# Reading an antibody interface on DksA

The target is DksA, an RNA polymerase-binding protein from Pseudomonadota. The site spans two helical stretches and the cysteine-bearing loop between them. The binder is an antibody Fv.

Target sequence: MNLIAQLGLTPYEIQDEEEYMCEDQLAHFKDYLNAWKSHLLSASVHTEGQIQDDAAAIPDANDRASYESNLGFLLKRNGRERKLVARIDKSISEIDVKSYGFCRSCGADIGLKRLEARPVANECIDCKSLAEDAEKV

Starting design: VH: EVQLQESGPGLVKPGGSLSLSCAASGFTFSRTPMSWVRQTPERGLEWVAYISFRGSTQYAPSTVKGRFTVSRDNAKNTLYLQMNSLTSEDTAVYYCAAGKVRGSFAFGYWGQGTLVTVSS VL: DIQMTQSPASLSASVGDRVTITCRASENILDYLAWYQQKPGKSPKLLVYNADELYEGVPSRFSGSGSGTDFSLTISSLQPEDFATYYCQHDFVRLWTFGSGTKLEIK

All structures and binding outcomes here come from computer prediction, not measurement. Binder residues carry H: (heavy chain) or L: (light chain), target residues have no prefix, and numbering is sequential along each chain. Each mutant is built on and compared with the working design, the best so far.

## The light-chain loops and heavy CDR2

H:Tyr50 grazes Cys106, while L:Tyr32 packs against Lys90 and Arg104 and hydrogen-bonds to Glu94. With H:Tyr50 to Asp and L:Tyr32 to Phe, which way would binding move?

Prediction: Downward, most likely. H:Asp50 makes no steady contact, and L:Phe32, lacking the hydroxyl, keeps only Arg104. Either loss could be responsible.

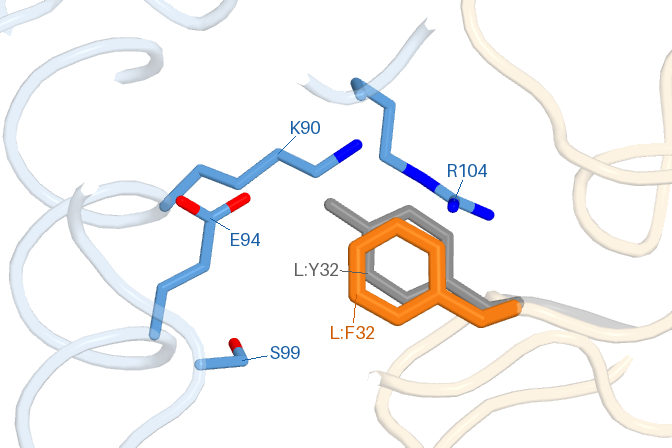
L:Tyr32 to Phe near Lys90, Glu94 and Arg104, with the old side chain gray, the new one orange and target residues blue. In every panel, a dashed line is a polar contact in that particular model; the description keeps to bonds found in a majority of the models.

L:Leu30 rests on Ser93, Glu94 and Val97, and L:Val93 on Ser99. Is L:Leu30 to Ser with L:Val93 to Ile a gain or a loss?

Prediction: Seemingly a large loss. No reliable binding pose emerges. Removing leucine's hydrophobic cover from the helix is a plausible but unconfirmed cause.

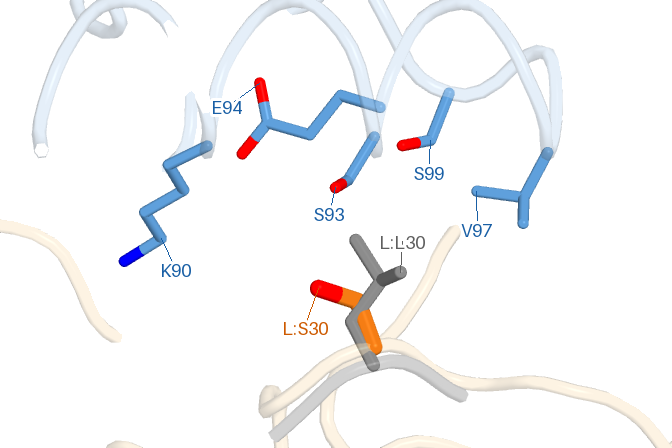
L:Leu30 to Ser near Ser93, Glu94 and Val97.

L:Phe92 lies against Val97 and Ser99, and H:Tyr50 skims Cys106. Would H:Tyr50 to Trp with L:Phe92 to Ala change binding?

Prediction: Yes, it binds more strongly, and becomes the working design. H:Trp50 covers Cys106 and Gly107, while L:Ala92 only brushes Ser99 and Arg104. Nearby, L:Arg94 gains Phe102, and H:Phe53 trades Cys127 for Asp126. The broad indole may suit the exposed loop, though neither substitution is tried alone.

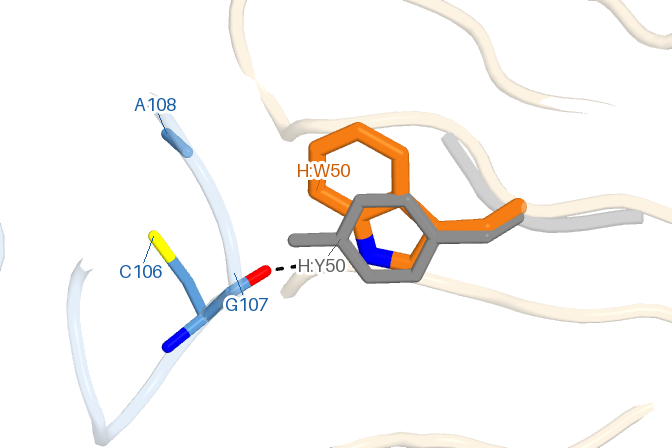
H:Tyr50 to Trp near Cys106, Gly107 and Ala108, with the old binder laid onto the new pose.

L:Asn28 touches Val97, and L:Tyr32 contacts Lys90, Glu94 and Arg104. Does L:Asn28 to Ile with L:Tyr32 to Trp make a stronger binder or a weaker one?

Prediction: A weaker one. L:Ile28 hardly reaches Val97. L:Trp32 packs against Glu94, Ser99 and Arg104 but loses Lys90 and the hydrogen bond, which extra ring area apparently cannot replace.

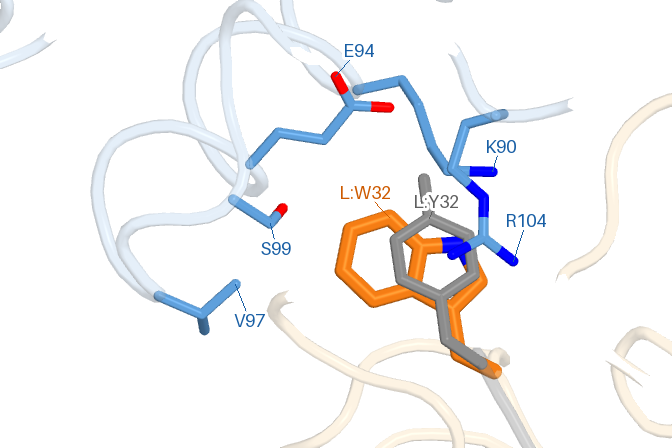
L:Tyr32 to Trp near Lys90, Glu94, Ser99 and Arg104.

H:Arg54 forms a salt bridge with Asp126, and L:Leu30 covers Ser93, Glu94 and Val97. Does H:Arg54 to Lys with L:Leu30 to Tyr bind more tightly?

Prediction: No, less tightly. Lysine keeps the bridge, but L:Tyr30 sits on Lys90 and Ser93, abandoning Glu94 and Val97. L:Asn28 also loses Val97, suggesting that the ring fits this helix poorly.

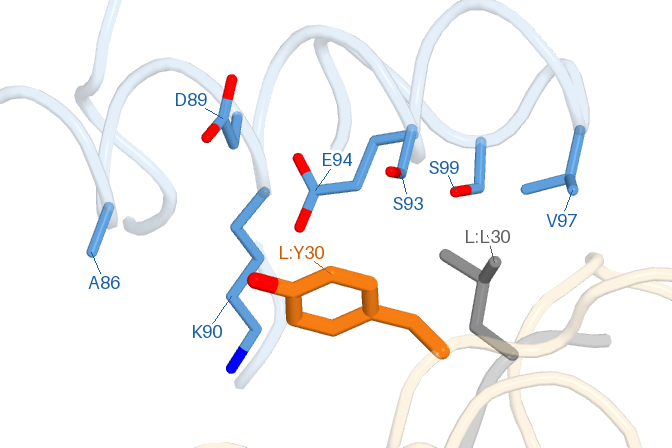
L:Leu30 to Tyr near Lys90, Ser93, Glu94 and Val97.

If H:Arg54 to Phe alone replaces the arginine paired with Asp126, where would binding go?

Prediction: Probably nowhere; it stays about flat. The ring packs against Ala108 and Asp126, perhaps offsetting the lost salt bridge.

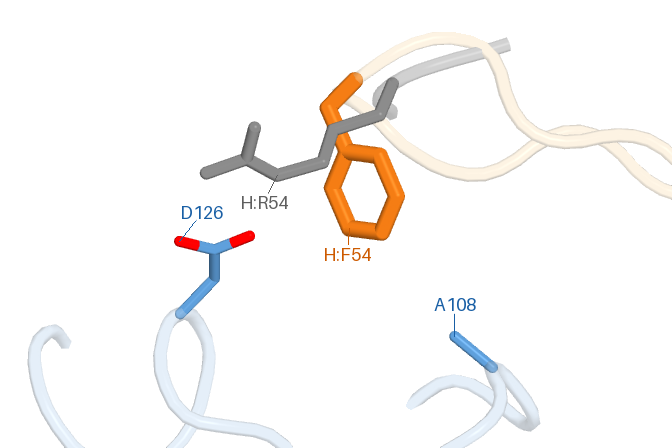
H:Arg54 to Phe near Ala108 and Asp126.

## Around the target's central loop

H:Ser104 shares a backbone-to-backbone hydrogen bond with the target's Arg104. Would you call H:Ser104 to Glu a gain or a loss?

Prediction: Seemingly a large loss. Glutamate keeps that bond and adds a salt bridge to Arg104, yet H:Phe53 loses Asp126, and H:Arg102 loses its Glu123 packing and Glu135 bridge. The longer, charged side chain may unsettle its neighbours.

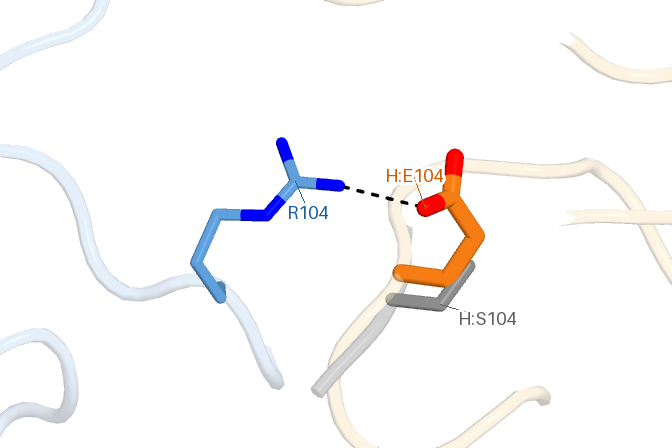
H:Ser104 to Glu beside the target's Arg104.

H:Pro33 rests on Cys106. L:Arg94 packs against Phe102 and Gly107, hydrogen-bonds to the Gly107 backbone and pairs with Asp109. Would H:Pro33 to Leu with L:Arg94 to Ile alter binding?

Prediction: No, essentially not. H:Leu33 keeps Cys106, while L:Ile94 has no steady partner. The contacts do not explain why this costs so little.

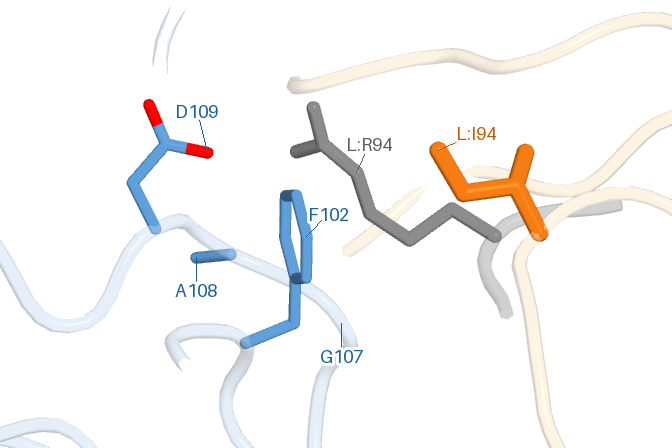
L:Arg94 to Ile near Phe102, Gly107 and Asp109.

L:Asn28 sits against Val97. Is the L:Asn28 to Gln mutant stronger or weaker?

Prediction: Neither; it binds about equally. The longer amide makes the same contact.

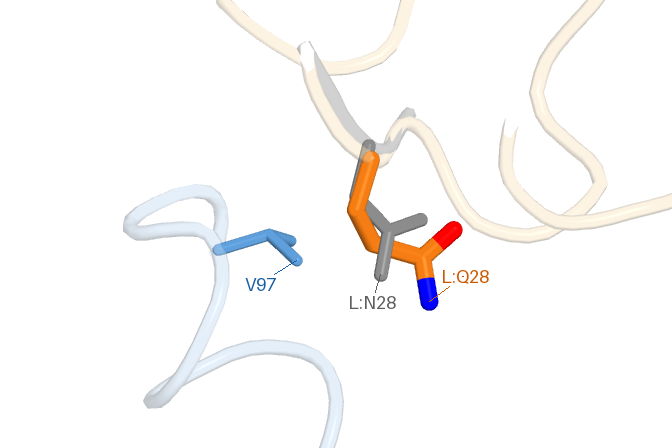
L:Asn28 to Gln beside Val97.

H:Arg102 packs against Glu123 and Ala131 and bridges to Glu123 and Glu135, but lies near the like-charged Lys128. Does H:Arg102 to Tyr tighten binding?

Prediction: No, it is about as tight. Tyrosine keeps the packing and hydrogen-bonds to Glu123. Relief from repulsion may balance the lost bridges.

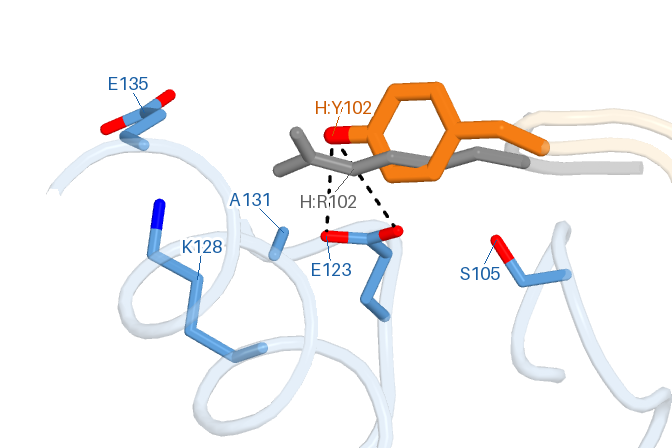
H:Arg102 to Tyr near Glu123, Lys128, Ala131 and Glu135.

L:Asp91 holds Arg104 through a salt bridge and a backbone hydrogen bond, while L:Ala92 grazes Ser99 and Arg104. Which way would L:Asp91 to Pro with L:Ala92 to Pro move binding?

Prediction: Downward, most likely. Neither proline keeps a steady contact, and L:Arg94 loses its bond to Gly107. The missing charge and a stiffened backbone could both contribute.

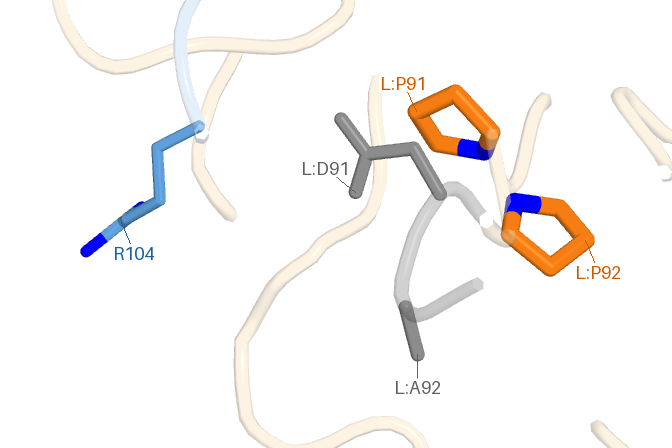
L:Asp91 to Pro and L:Ala92 to Pro beside Arg104.

H:Pro33 meets Cys106, and H:Arg102 reaches Glu123, Ala131 and Glu135. Is H:Pro33 to Ala with H:Arg102 to Lys a gain or a loss?

Prediction: Seemingly a gain, and both carry forward into the working design. H:Ala33 keeps Cys106, while H:Lys102 merely brushes Ser105. Less repulsion from Lys128 or a freer backbone might help, but the contacts offer no clear explanation.

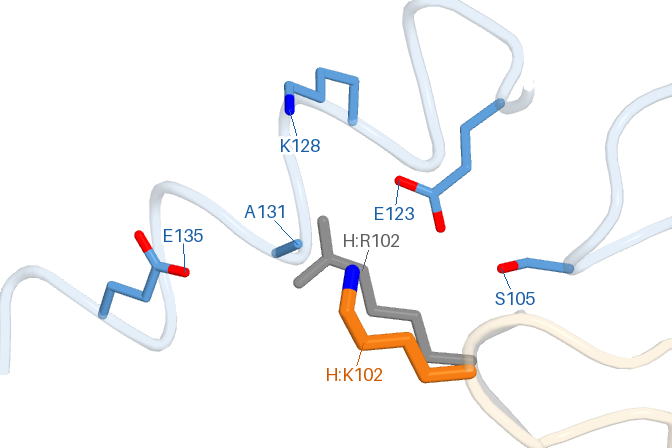
H:Arg102 to Lys near Ser105, Glu123, Lys128 and Glu135.

## Heavy CDR3 and the light-chain flank

H:Gly103 lightly touches Arg104 and Ser105, and L:Tyr32 contacts Lys90, Glu94 and Arg104. Would H:Gly103 to Tyr with L:Tyr32 to Gln change binding?

Prediction: Yes, it binds far more weakly. H:Tyr103 packs against Arg104, but L:Gln32 swaps its old partners for a hydrogen bond to Ser99. The pose shifts, breaking the L:Asp31 bridge to Lys90 and the H:Trp50 bond to Cys106. Every mutant replacing L:Tyr32 fares worse, which suggests it is an anchor, although each carries a second substitution.

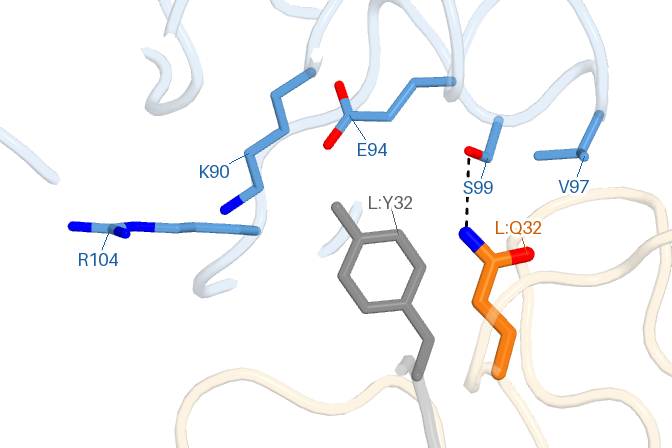
L:Tyr32 to Gln near Lys90, Glu94, Ser99 and Arg104.

L:Asp52 has no steady target contact. Is L:Asp52 to Asn stronger or weaker?

Prediction: Neither; it binds about equally. Asparagine also finds no partner, so the charge probably matters little here.

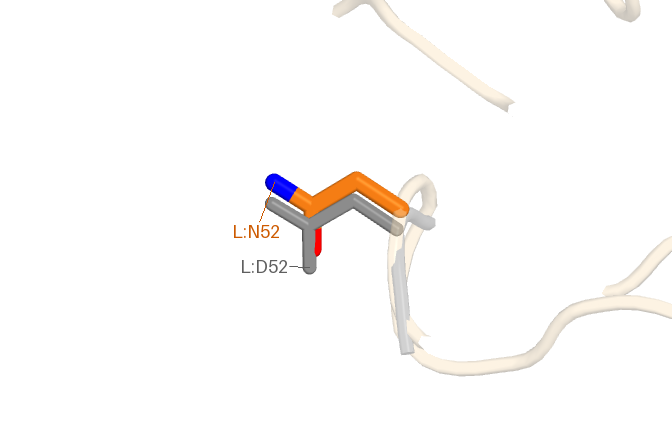
L:Asp52 to Asn, with no target residue close enough to draw.

H:Phe105 lies on Cys106 and Gly107. Does the H:Phe105 to Met mutant bind more tightly?

Prediction: Yes, more tightly, and it becomes the working design. Methionine packs against Arg104 and Gly107, and its backbone hydrogen-bonds to that of Arg104. A flexible, unbranched side chain may let the two loops settle together.

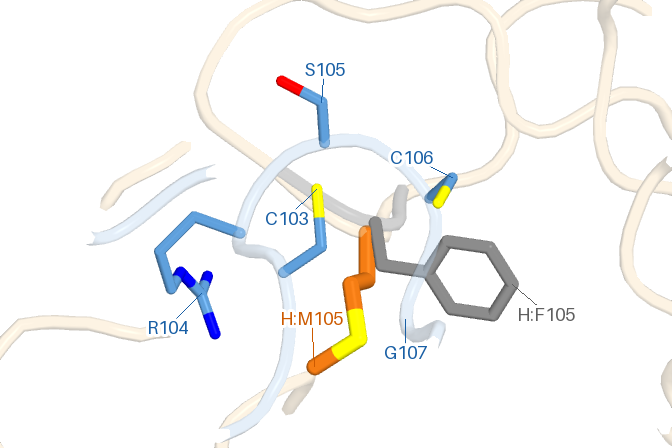
H:Phe105 to Met near Arg104, Cys106 and Gly107.

H:Gly103 now makes a backbone hydrogen bond to Ser105. With H:Gly103 to Glu, where would binding go?

Prediction: Probably nowhere. The bond survives, and the new acid lies near the like-charged Glu123 at little apparent cost.

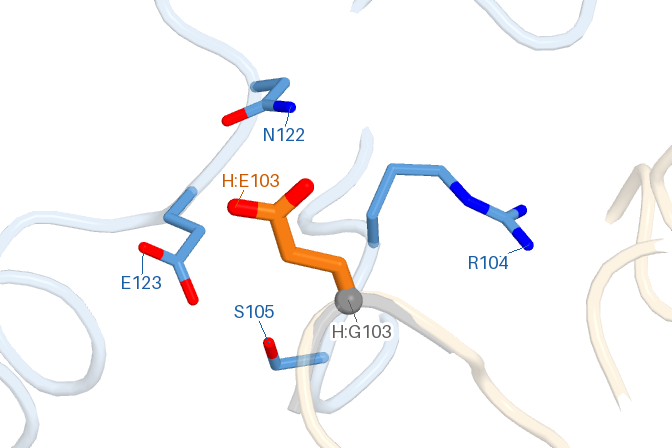
H:Gly103 to Glu near Ser105 and Glu123.

## What this target wants

The best design combines H:Pro33 to Ala, H:Tyr50 to Trp, H:Arg102 to Lys, H:Phe105 to Met and L:Phe92 to Ala. It is predicted to bind far better than the starting design.

Final design: VH: EVQLQESGPGLVKPGGSLSLSCAASGFTFSRTAMSWVRQTPERGLEWVAWISFRGSTQYAPSTVKGRFTVSRDNAKNTLYLQMNSLTSEDTAVYYCAAGKVKGSMAFGYWGQGTLVTVSS VL: DIQMTQSPASLSASVGDRVTITCRASENILDYLAWYQQKPGKSPKLLVYNADELYEGVPSRFSGSGSGTDFSLTISSLQPEDFATYYCQHDAVRLWTFGSGTKLEIK

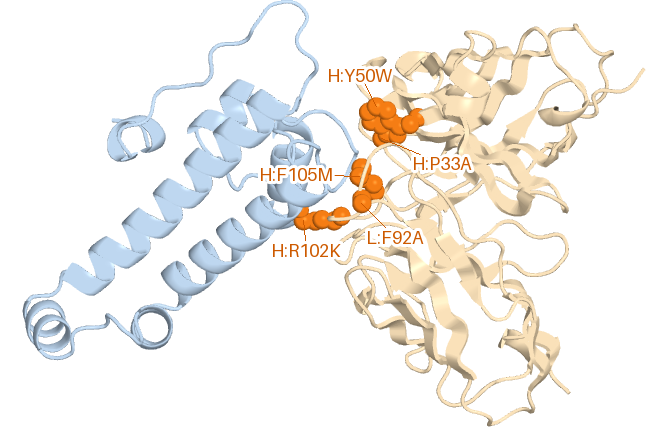
The final complex, with the target pale blue, the binder pale orange and changed side chains as orange spheres.

On the central loop, the predictions favor flexible methionine at H:105, small serine at H:104 and acidic L:Asp91, all engaging Arg104. They also favor broad H:Trp50 over Gly107 and Ala108, with alanine at H:33 against Cys106. On the helix, they favor aliphatic L:Leu30 against Val97 and the ring and hydroxyl of L:Tyr32 at Glu94. Much of this evidence comes from paired substitutions.

The final model also has salt bridges from H:Arg54 to Asp126, H:Lys102 to Glu123 and L:Arg94 to Asp109, yet each of these positions tolerates an uncharged residue in an earlier mutant. The predictions argue against glutamate at H:104, paired prolines at L:91 and L:92, and replacing L:Leu30 or L:Tyr32. They favor a close fit to the loop and helix over simply adding charge pairs.